# An antibody Fv against a Streptomyces peptidase inhibitor family I36 protein

Target sequence: MLVRSLTALACGAVATLALGVSPASAAPAASCDGALVLWDNVNYNGTHICFGSWESESDLGKVSALPSGSMQDKTSSVQNLTDSAFCLFVDNNYAGDRFTVYAHTSIVDMRVPNPYWNDKISSVRPGSC

Starting Fv, numbered sequentially along each chain: VH: EVQLQQSGAELVKPGSSVKISCKTSGDNFNDYLVNWVKQSHGKSLEWIGNILPLYGTARYNQKFKGKATLTVDKSSSTAYIQLNSLTSEDSAVYYCARRVFTDGPYGLVGHRYWGQGTTLTVSS VL: DIVMTQSPASLSASVGDTVTITCRASEFIGIDLTWYQQKQGGSPQLLVYAASKLADAVPSRFSGSGSGTQFSLKINRLQPEDFGTYYCQHSQKSSSAFGGGTKLEIK

Predicted complex (target, then binder):
């Protein structure tokens, strides 16, 4: 729930011109319902960030996670709730070792495939590796 | 080039079942979903469901649960939809479709491929 | 489920006209919006993906815009081959849905 105290001054008016503020651009975590979700803790818990089917991020360290902070090198579980496969990369800029998370699949604990993958992910893009 | 080739038109009686195939070409059959879409004459497109060939896991629009069953045969790169207990309301064109992503010089390029459609006529 | 409301349902226009078709999602979908063109007797063909990116070989007179819940497809300088039906689609949620379609007819 976005609360803009006096600065928003328009209840939920994000969708209206009456606020006189620029409409917010889509954020990386615009909606987790039906998204690729990277979770800080195993079992889909903790700090997280969401991506839509077409979204990519070259540097997880430069984008805000929910509720705060970043997901750079913190991913311990993954839910892919999209129709897209995603490729997850160890290094920034879609580089280094990589791992495919297929559409509508989840990884409850990144350590289970191999402990190497836990807390390593730095960039993501749609499409299989 | 990627092709989705569907089986031919079907004329069937109410109460019967039909199985429509969608043969794909290419080496990415396992990696991407096969979607199925219904289009009744003069009406909009309806998403029926999809299946991930790698695991054979299917997901359905609630409206089509019990009506449709999605399967794949990985060895022939073919997806199937079976429609049961047919009525005249099942008369439609049925499409298979796939979304594929590839790297391009300006970022990711999305591709959407559609089969040619299979006309199903349910007539007494 | 996310409902896609597409308008207008039909539109008559002349060659050379500029037209705009809109699509509204009942919930936020970011830029996860695809536009298709379907000519009579054919399968749907991809025009625009990710709300604004043109598919390969699509003429630049087509453009998509919007984000969140409001989206538009604009067609400048209509050509005879542009007449047909246009659909929007999302796949953000656990299911997928199409808009009701916009039939673009020659006046």
């Amino acid at each position: 729930m976005l609360v803009r105290s006096l600065t928003a001054l328009a209840c939920g008016a994000v969708a209206t011109l009456a606020l006189g503020v620029s409409p917010a651009s889509a954020a990386p975590a615009a909606s987790c319902d039906g998204a690729l979700v990277l979770w800080d803790n195993v079992n889909y818990n903790g700090t997280h960030i969401c991506f839509g089917s077409w979204e990519s991020e070259s540097d997880l360290g430069k984008v805000s996670a929910l509720p705060s902070g970043s997901m750079q090198d913190k991913t311990s579980s993954v839910q892919n709730l999209t129709d897209s496969a995603f490729c997850l990369f160890v290094d920034n800029n879609y580089a280094g070792d990589r791992f495919t998370v297929y559409a509508h699949t989840s990884i409850v604990d990144m350590r289970v495939p191999n402990p190497y993958w836990n807390d390593k992910i730095s960039s993501v893009r749609p499409g299989s590796c | 080039e990627v092709q989705l080739q569907q089986s031919g038109a079907e004329l069937v009686k109410p109460g019967s079942s039909v199985k429509i195939s969608c043969k794909t070409s290419g080496d990415n059959f396992n990696d991407y979903l096969v979607n199925w879409v219904k289009q009744s004459h003069g009406k909009s497109l309806e998403w029926i469901g999809n299946i991930l060939p790698l695991y054979g896991t299917a997901r359905y629009n609630q409206k089509f649960k019990g009506k449709a069953t999605l399967t794949v045969d990985k060895s022939s790169s073919t997806a199937y939809i079976q429609l049961n207990s047919l009525t005249s309301e099942d008369s439609a064109v049925y499409y298979c479709a796939r979304r594929v992503f590839t790297d391009g010089p300006y970022g990711l390029v999305g591709h959407r491929y559609w089969g040619q459609g299979t006309t199903l006529t349910v007539s007494s | 489920d996310i409902v896609m409301t597409q308008s207008p349902a039909s539109l008559s226009a002349s060659v050379g006209d500029t037209v705009t078709i809109t699509c509204r999602a009942s919930e936020f979908i970011g830029i996860d919006l695809t536009w298709y063109q379907q000519k009579q007797g054919g399968s749907p063909q991809l025009l625009v993906y990710a709300a604004s990116k043109l598919a390969d070989a699509v003429p630049s007179r087509f453009s998509g815009s919007g984000s969140g819940t409001q989206f538009s497809l604009k067609i400048n300088r209509l050509q005879p081959e542009d007449f047909g039906t246009y659909y929007c689609q999302h796949s953000q949620k656990s299911s997928s849905a199409f808009g009701g379609g916009t039939k673009l007819e020659i006046k």

All structures and binding outcomes described here are computed predictions, not measurements.

## VH N50F and VH F101W

The starting Fv is the first template. VH N50, in CDR-H2, grazes target D83, while VH F101, in CDR-H3, rests against target W54, P126 and G127. Introduced together, the replacements severely compromise predicted affinity. No reliable binding geometry emerges. The larger rings may crowd the interface, but neither can be blamed individually.

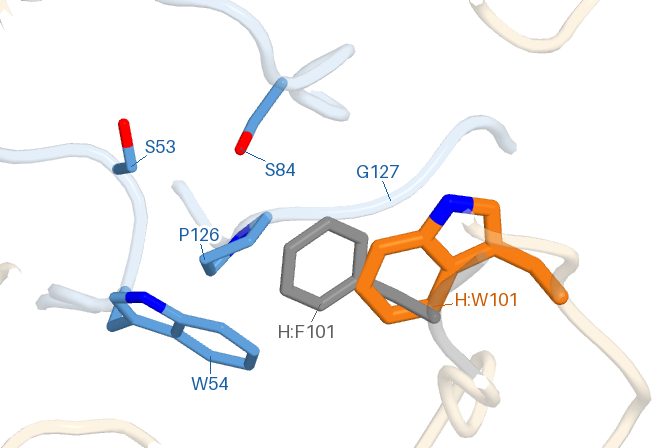
VH F101W overlaid on the template's pose, with the old side chain gray, the new one orange, and target residues including W54, P126 and G127 blue. Only one of the repeated predictions is pictured each time, with dashes for its possible hydrogen bonds; only those that persist from model to model count as bonds in the text.

## VH Y55R and VH F101Y

VH Y55, in CDR-H2, lies against target T105, and VH F101 meets target W54, P126 and G127. This mutant is predicted to bind far more loosely than the template. It has no dependable placement, so the effects of the added charge and hydroxyl remain unexplained.

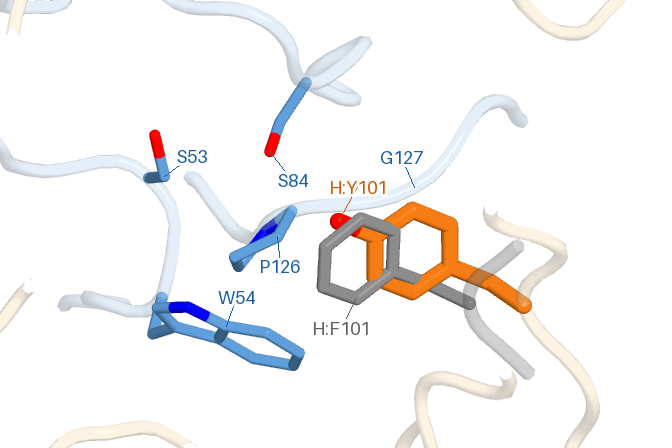
VH F101Y overlaid on the template's pose, near target W54, P126 and G127.

## VL A50L and VL Q92P

VL A50, in CDR-L2, sits against target W54, and VL Q92, in CDR-L3, brushes target D33 and G34. The pair greatly weakens the modelled interaction, leaving no convincing complex. Leucine may be too large beside the tryptophan, or proline may distort CDR-L3.

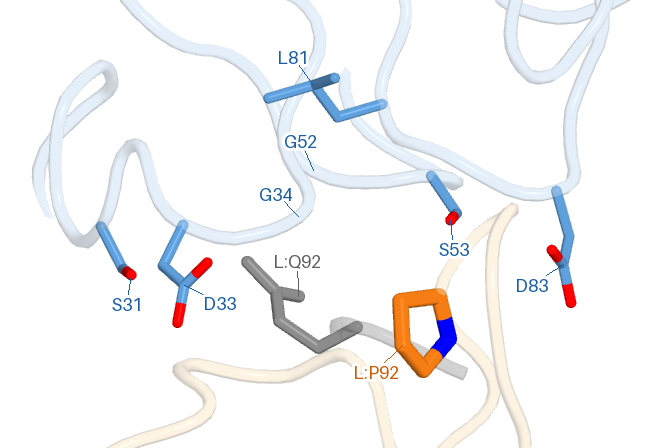
VL Q92P overlaid on the template's pose, near target D33 and G34.

## VL F28L and VL S91R

VL F28, in CDR-L1, skims target A30 and S31, while VL S91, in CDR-L3, contacts target D83. These replacements leave the Fv a much weaker predicted binder. Arginine near an aspartate looks attractive, but no trustworthy pose supports that pairing or explains the loss.

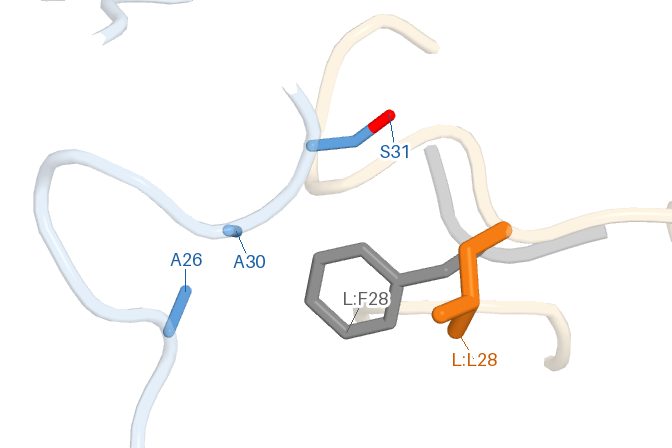
VL F28L overlaid on the template's pose, near target A30 and S31.

## VH R99P

VH R99, in CDR-H3, lies against target W54 and hydrogen-bonds to target S84. Set against the template, the mutant's predicted affinity comes out far behind, and its placement is uncertain. Proline cannot donate that hydrogen bond and restricts the backbone, either of which could be responsible.

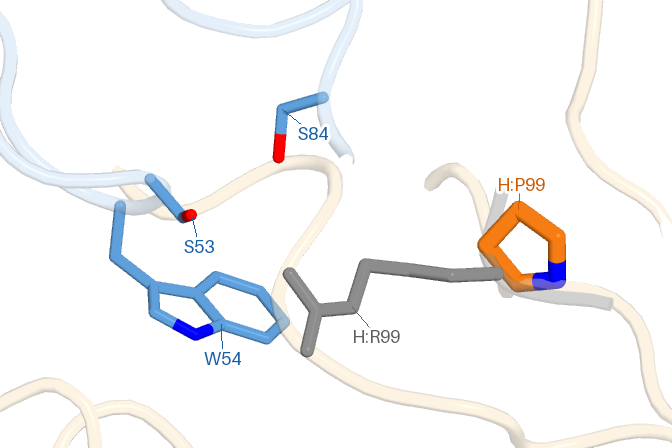
VH R99P overlaid on the template's pose, near target W54 and S84.

## VH D103S and VL S91T

VH D103, in CDR-H3, has no persistent partner in this template, and VL S91 contacts target D83. The mutant's computed hold is far looser, with no well-defined pose. Both replacements are chemically modest, and the contacts do not explain so large a loss.

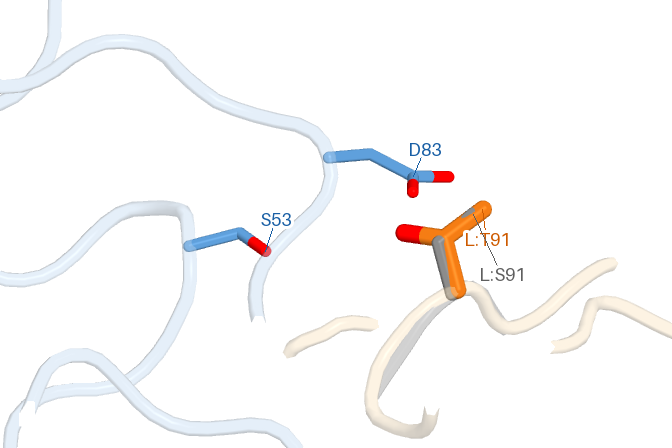
VL S91T overlaid on the template's pose, near target S53 and D83.

## VH R112Y, VL I31L and VL Q92K

VH R112, in CDR-H3, and VL I31, in CDR-L1, make no lasting contact, while VL Q92 brushes target D33 and G34. Together, the replacements improve predicted affinity, and this mutant becomes the template.

The Fv repositions. VL K92 hydrogen-bonds to the backbone of target D33 and rests on target G34, VL L31 grazes target E55, and VH Y112 remains unengaged. Lysine's reach toward a backbone carbonyl plausibly helps, although its contribution is not isolated.

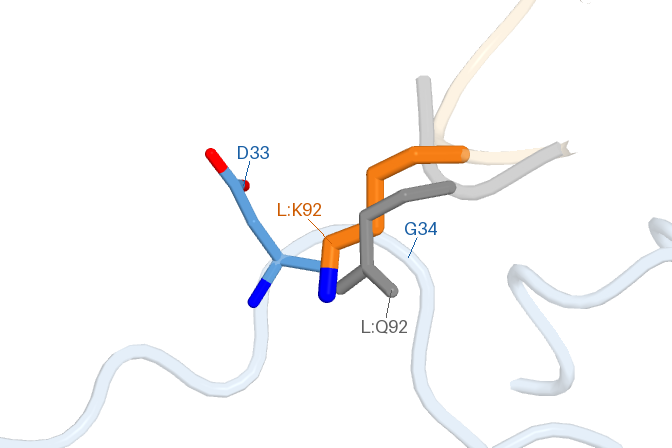
VL Q92K near target D33 and G34, with the previous binder overlaid on the new pose.

## VH L108P

VH L108, in CDR-H3, leans on target R125. Proline makes the Fv a stronger predicted binder and is carried forward. The pose adjusts, and VH P108 meets both target R125 and P126. Its compact ring probably fits this surface well and may also steady the loop.

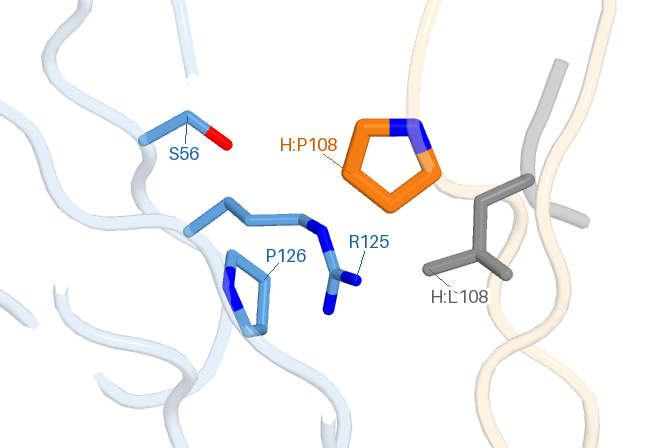
VH L108P near target R125 and P126, with the previous binder overlaid on the new pose.

## VH Y106D and VL S95P

Neither VH Y106, in CDR-H3, nor VL S95, in CDR-L3, consistently touches the target. The mutant's predicted affinity comes out ahead, and both replacements join the template. The new residues also lack steady partners, so direct contacts do not explain the gain. An effect on loop shape or overall charge is possible.

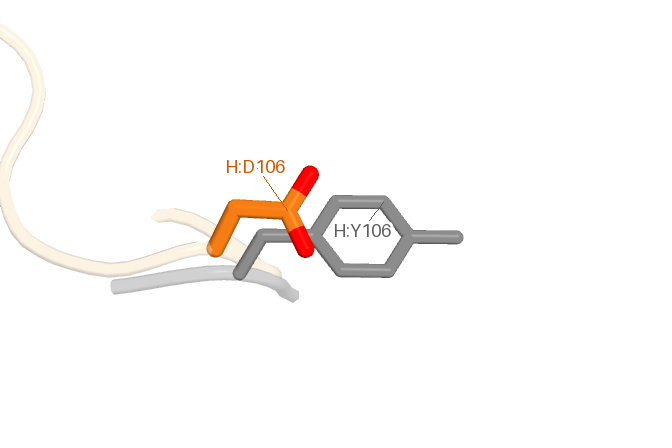
VH Y106D, with no target residue close enough to be drawn.

## VL S91K

VL S91 now only grazes target D83. Judged against the template, the mutant's modelled hold is about as firm, and serine stays. Lysine likewise only skims the aspartate. As the pose moves, VL K92 gains packing against target D33, but VH D103 loses a salt bridge that the template now makes to target R125. VH F101 also leaves target S84, and VH P108 leaves target P126. These changes apparently have little net effect.

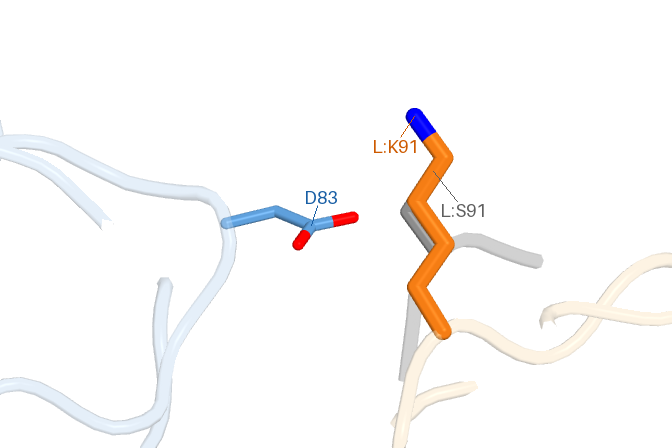
VL S91K beside target D83.

## VH L33V and VH R99P

VH L33, in CDR-H1, contacts target D83 and A103, while VH R99 engages target W54 and S84. The pair weakens the predicted interaction and is not kept.

In a shifted pose, VH V33 retains only target D83, and VH P99 only target W54. Packing also lapses between VH Y32 and target A85, VH F101 and target S84, and VH P108 and target P126. New contacts, including a hydrogen bond from VH N50 to target D83, apparently fail to compensate.

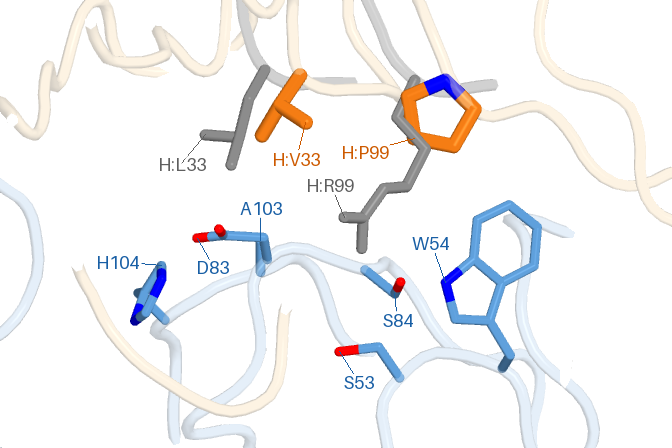
VH R99P and VH L33V near target W54, D83, S84 and A103.

## VH R99P in the current template

Here VH R99, with its contacts to target W54 and S84, is replaced alone. Proline leaves the Fv a weaker predicted binder. The hydrogen bond disappears, contact with target W54 becomes marginal, and VH F101 loses target S84. Arginine probably suits this site because it combines a long packing surface with a hydrogen-bonding tip.

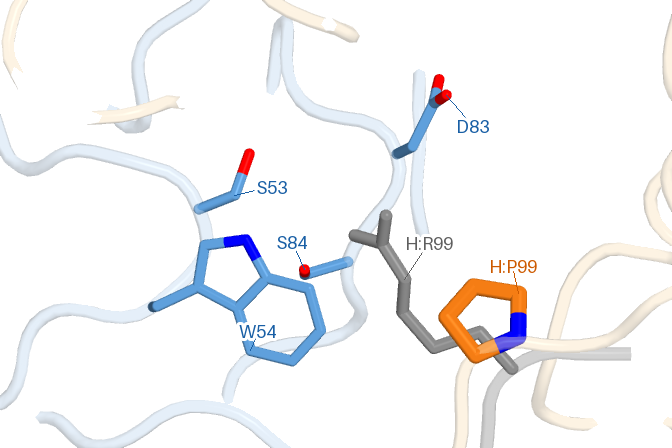
VH R99P near target W54, D83 and S84.

## VH L33V and VL S91K

VH L33 rests on target D83 and A103, and VL S91 grazes target D83. Predicted affinity comes out about even, and the template stands. Valine touches both partners only lightly, lysine has no steady partner, and VH F101 loses target S84. A new hydrogen bond from VH N50 to target D83 may compensate. This tolerance suggests that proline causes most of the loss when VH L33V accompanies VH R99P.

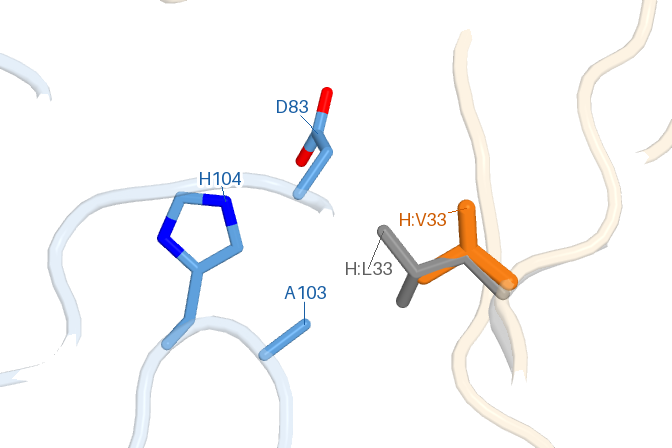
VH L33V near target D83, A103 and H104.

## VH L52E, VH F101Y and VL Y49H

VH L52, in CDR-H2, skims target Y102, A103 and T105. VH F101 nestles among target W54, S84, P126 and G127, and framework residue VL Y49 also meets target W54. The mutant's computed hold is far looser, with no credible pose. Burying a charge or disturbing the packing around the tryptophan could be responsible. Each mutant altering VH F101 fares badly, though always with other replacements present.

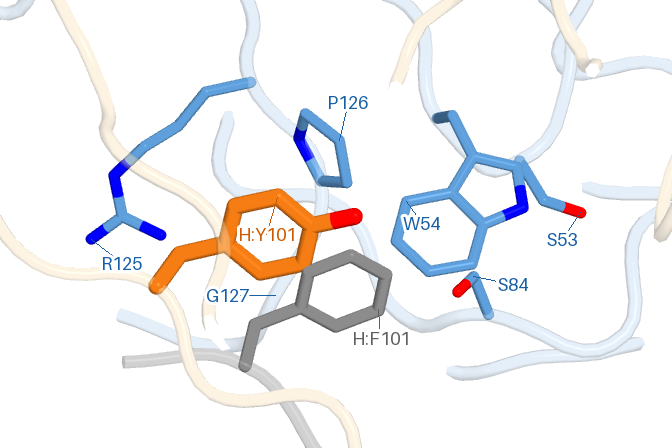
VH F101Y near target W54, S84, P126 and G127.

## VH Y32F

VH Y32, in CDR-H1, lies against target A85 and G127 and makes hydrogen bonds with target S128, including its backbone. Removing the hydroxyl compromises predicted affinity. Phenylalanine keeps only the contact with target G127, and VH F101 loses target S84. The hydroxyl probably both anchors the loop and positions the ring.

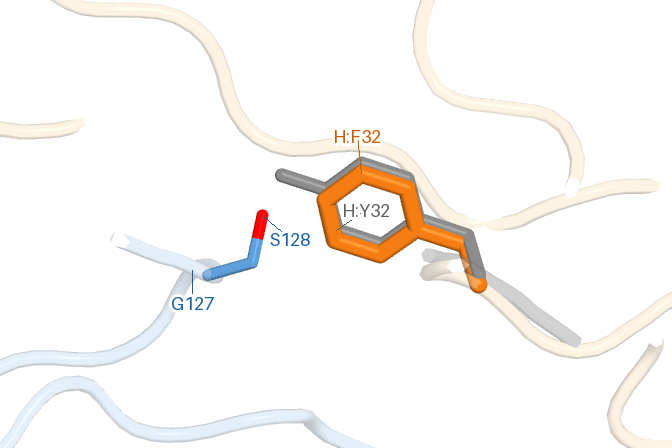
VH Y32F near target G127 and S128, with the template overlaid on the new pose.

## VH Y55T

VH Y55 rests against target T105. The mutant is predicted to bind on par with the template, which is retained. Threonine makes no steady contact, suggesting that the ring contributes little here.

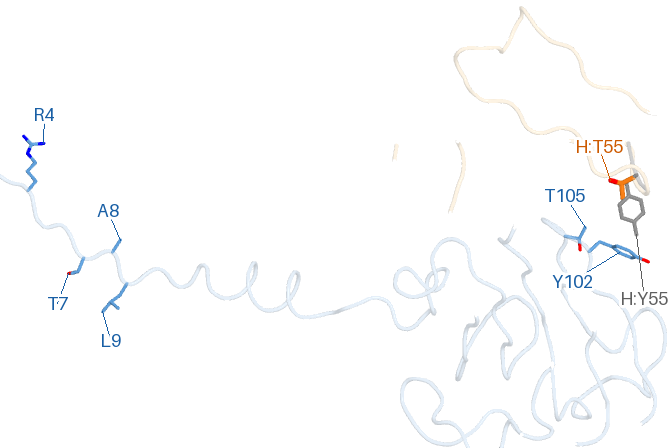
VH Y55T with target residues including Y102 and T105.

## The final design and what the target favors

The best design carries VH Y106D, L108P and R112Y with VL I31L, Q92K and S95P, and is predicted to bind far better than the starting Fv.

Final sequence: VH: EVQLQQSGAELVKPGSSVKISCKTSGDNFNDYLVNWVKQSHGKSLEWIGNILPLYGTARYNQKFKGKATLTVDKSSSTAYIQLNSLTSEDSAVYYCARRVFTDGPDGPVGHYYWGQGTTLTVSS VL: DIVMTQSPASLSASVGDTVTITCRASEFIGLDLTWYQQKQGGSPQLLVYAASKLADAVPSRFSGSGSGTQFSLKINRLQPEDFGTYYCQHSKKSPSAFGGGTKLEIK

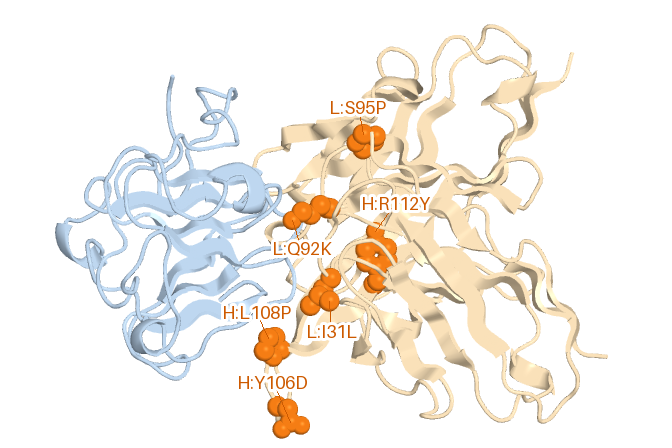
The final complex, with the target pale blue, the binder pale orange, and side chains that differ from the start as orange spheres.

The predictions most clearly favor side chains that both pack and hydrogen-bond: VH R99 at target W54 and S84, and VH Y32 at target A85, G127 and S128. Combined replacements also suggest keeping aromatic VH F101 and VL Y49 and small VL A50 around target W54. Compact, rigid VH P108 suits target R125 and P126, beside the salt bridge from VH D103. VL K92 offers a donor to the backbone of target D33, though it shares credit with its companion replacements.

VH D31 at target Y102 and S128, VH L54 at target Y102, and VH R59 at target D83 and H104 also support the modelled interface but are untested. VH Y55T and VL S91K, the latter with or without VH L33V, are tolerated without gain.

The predictions disfavor proline at VH 99, loss of the hydroxyl at VH 32 and, less certainly, larger or more polar rings at VH 101.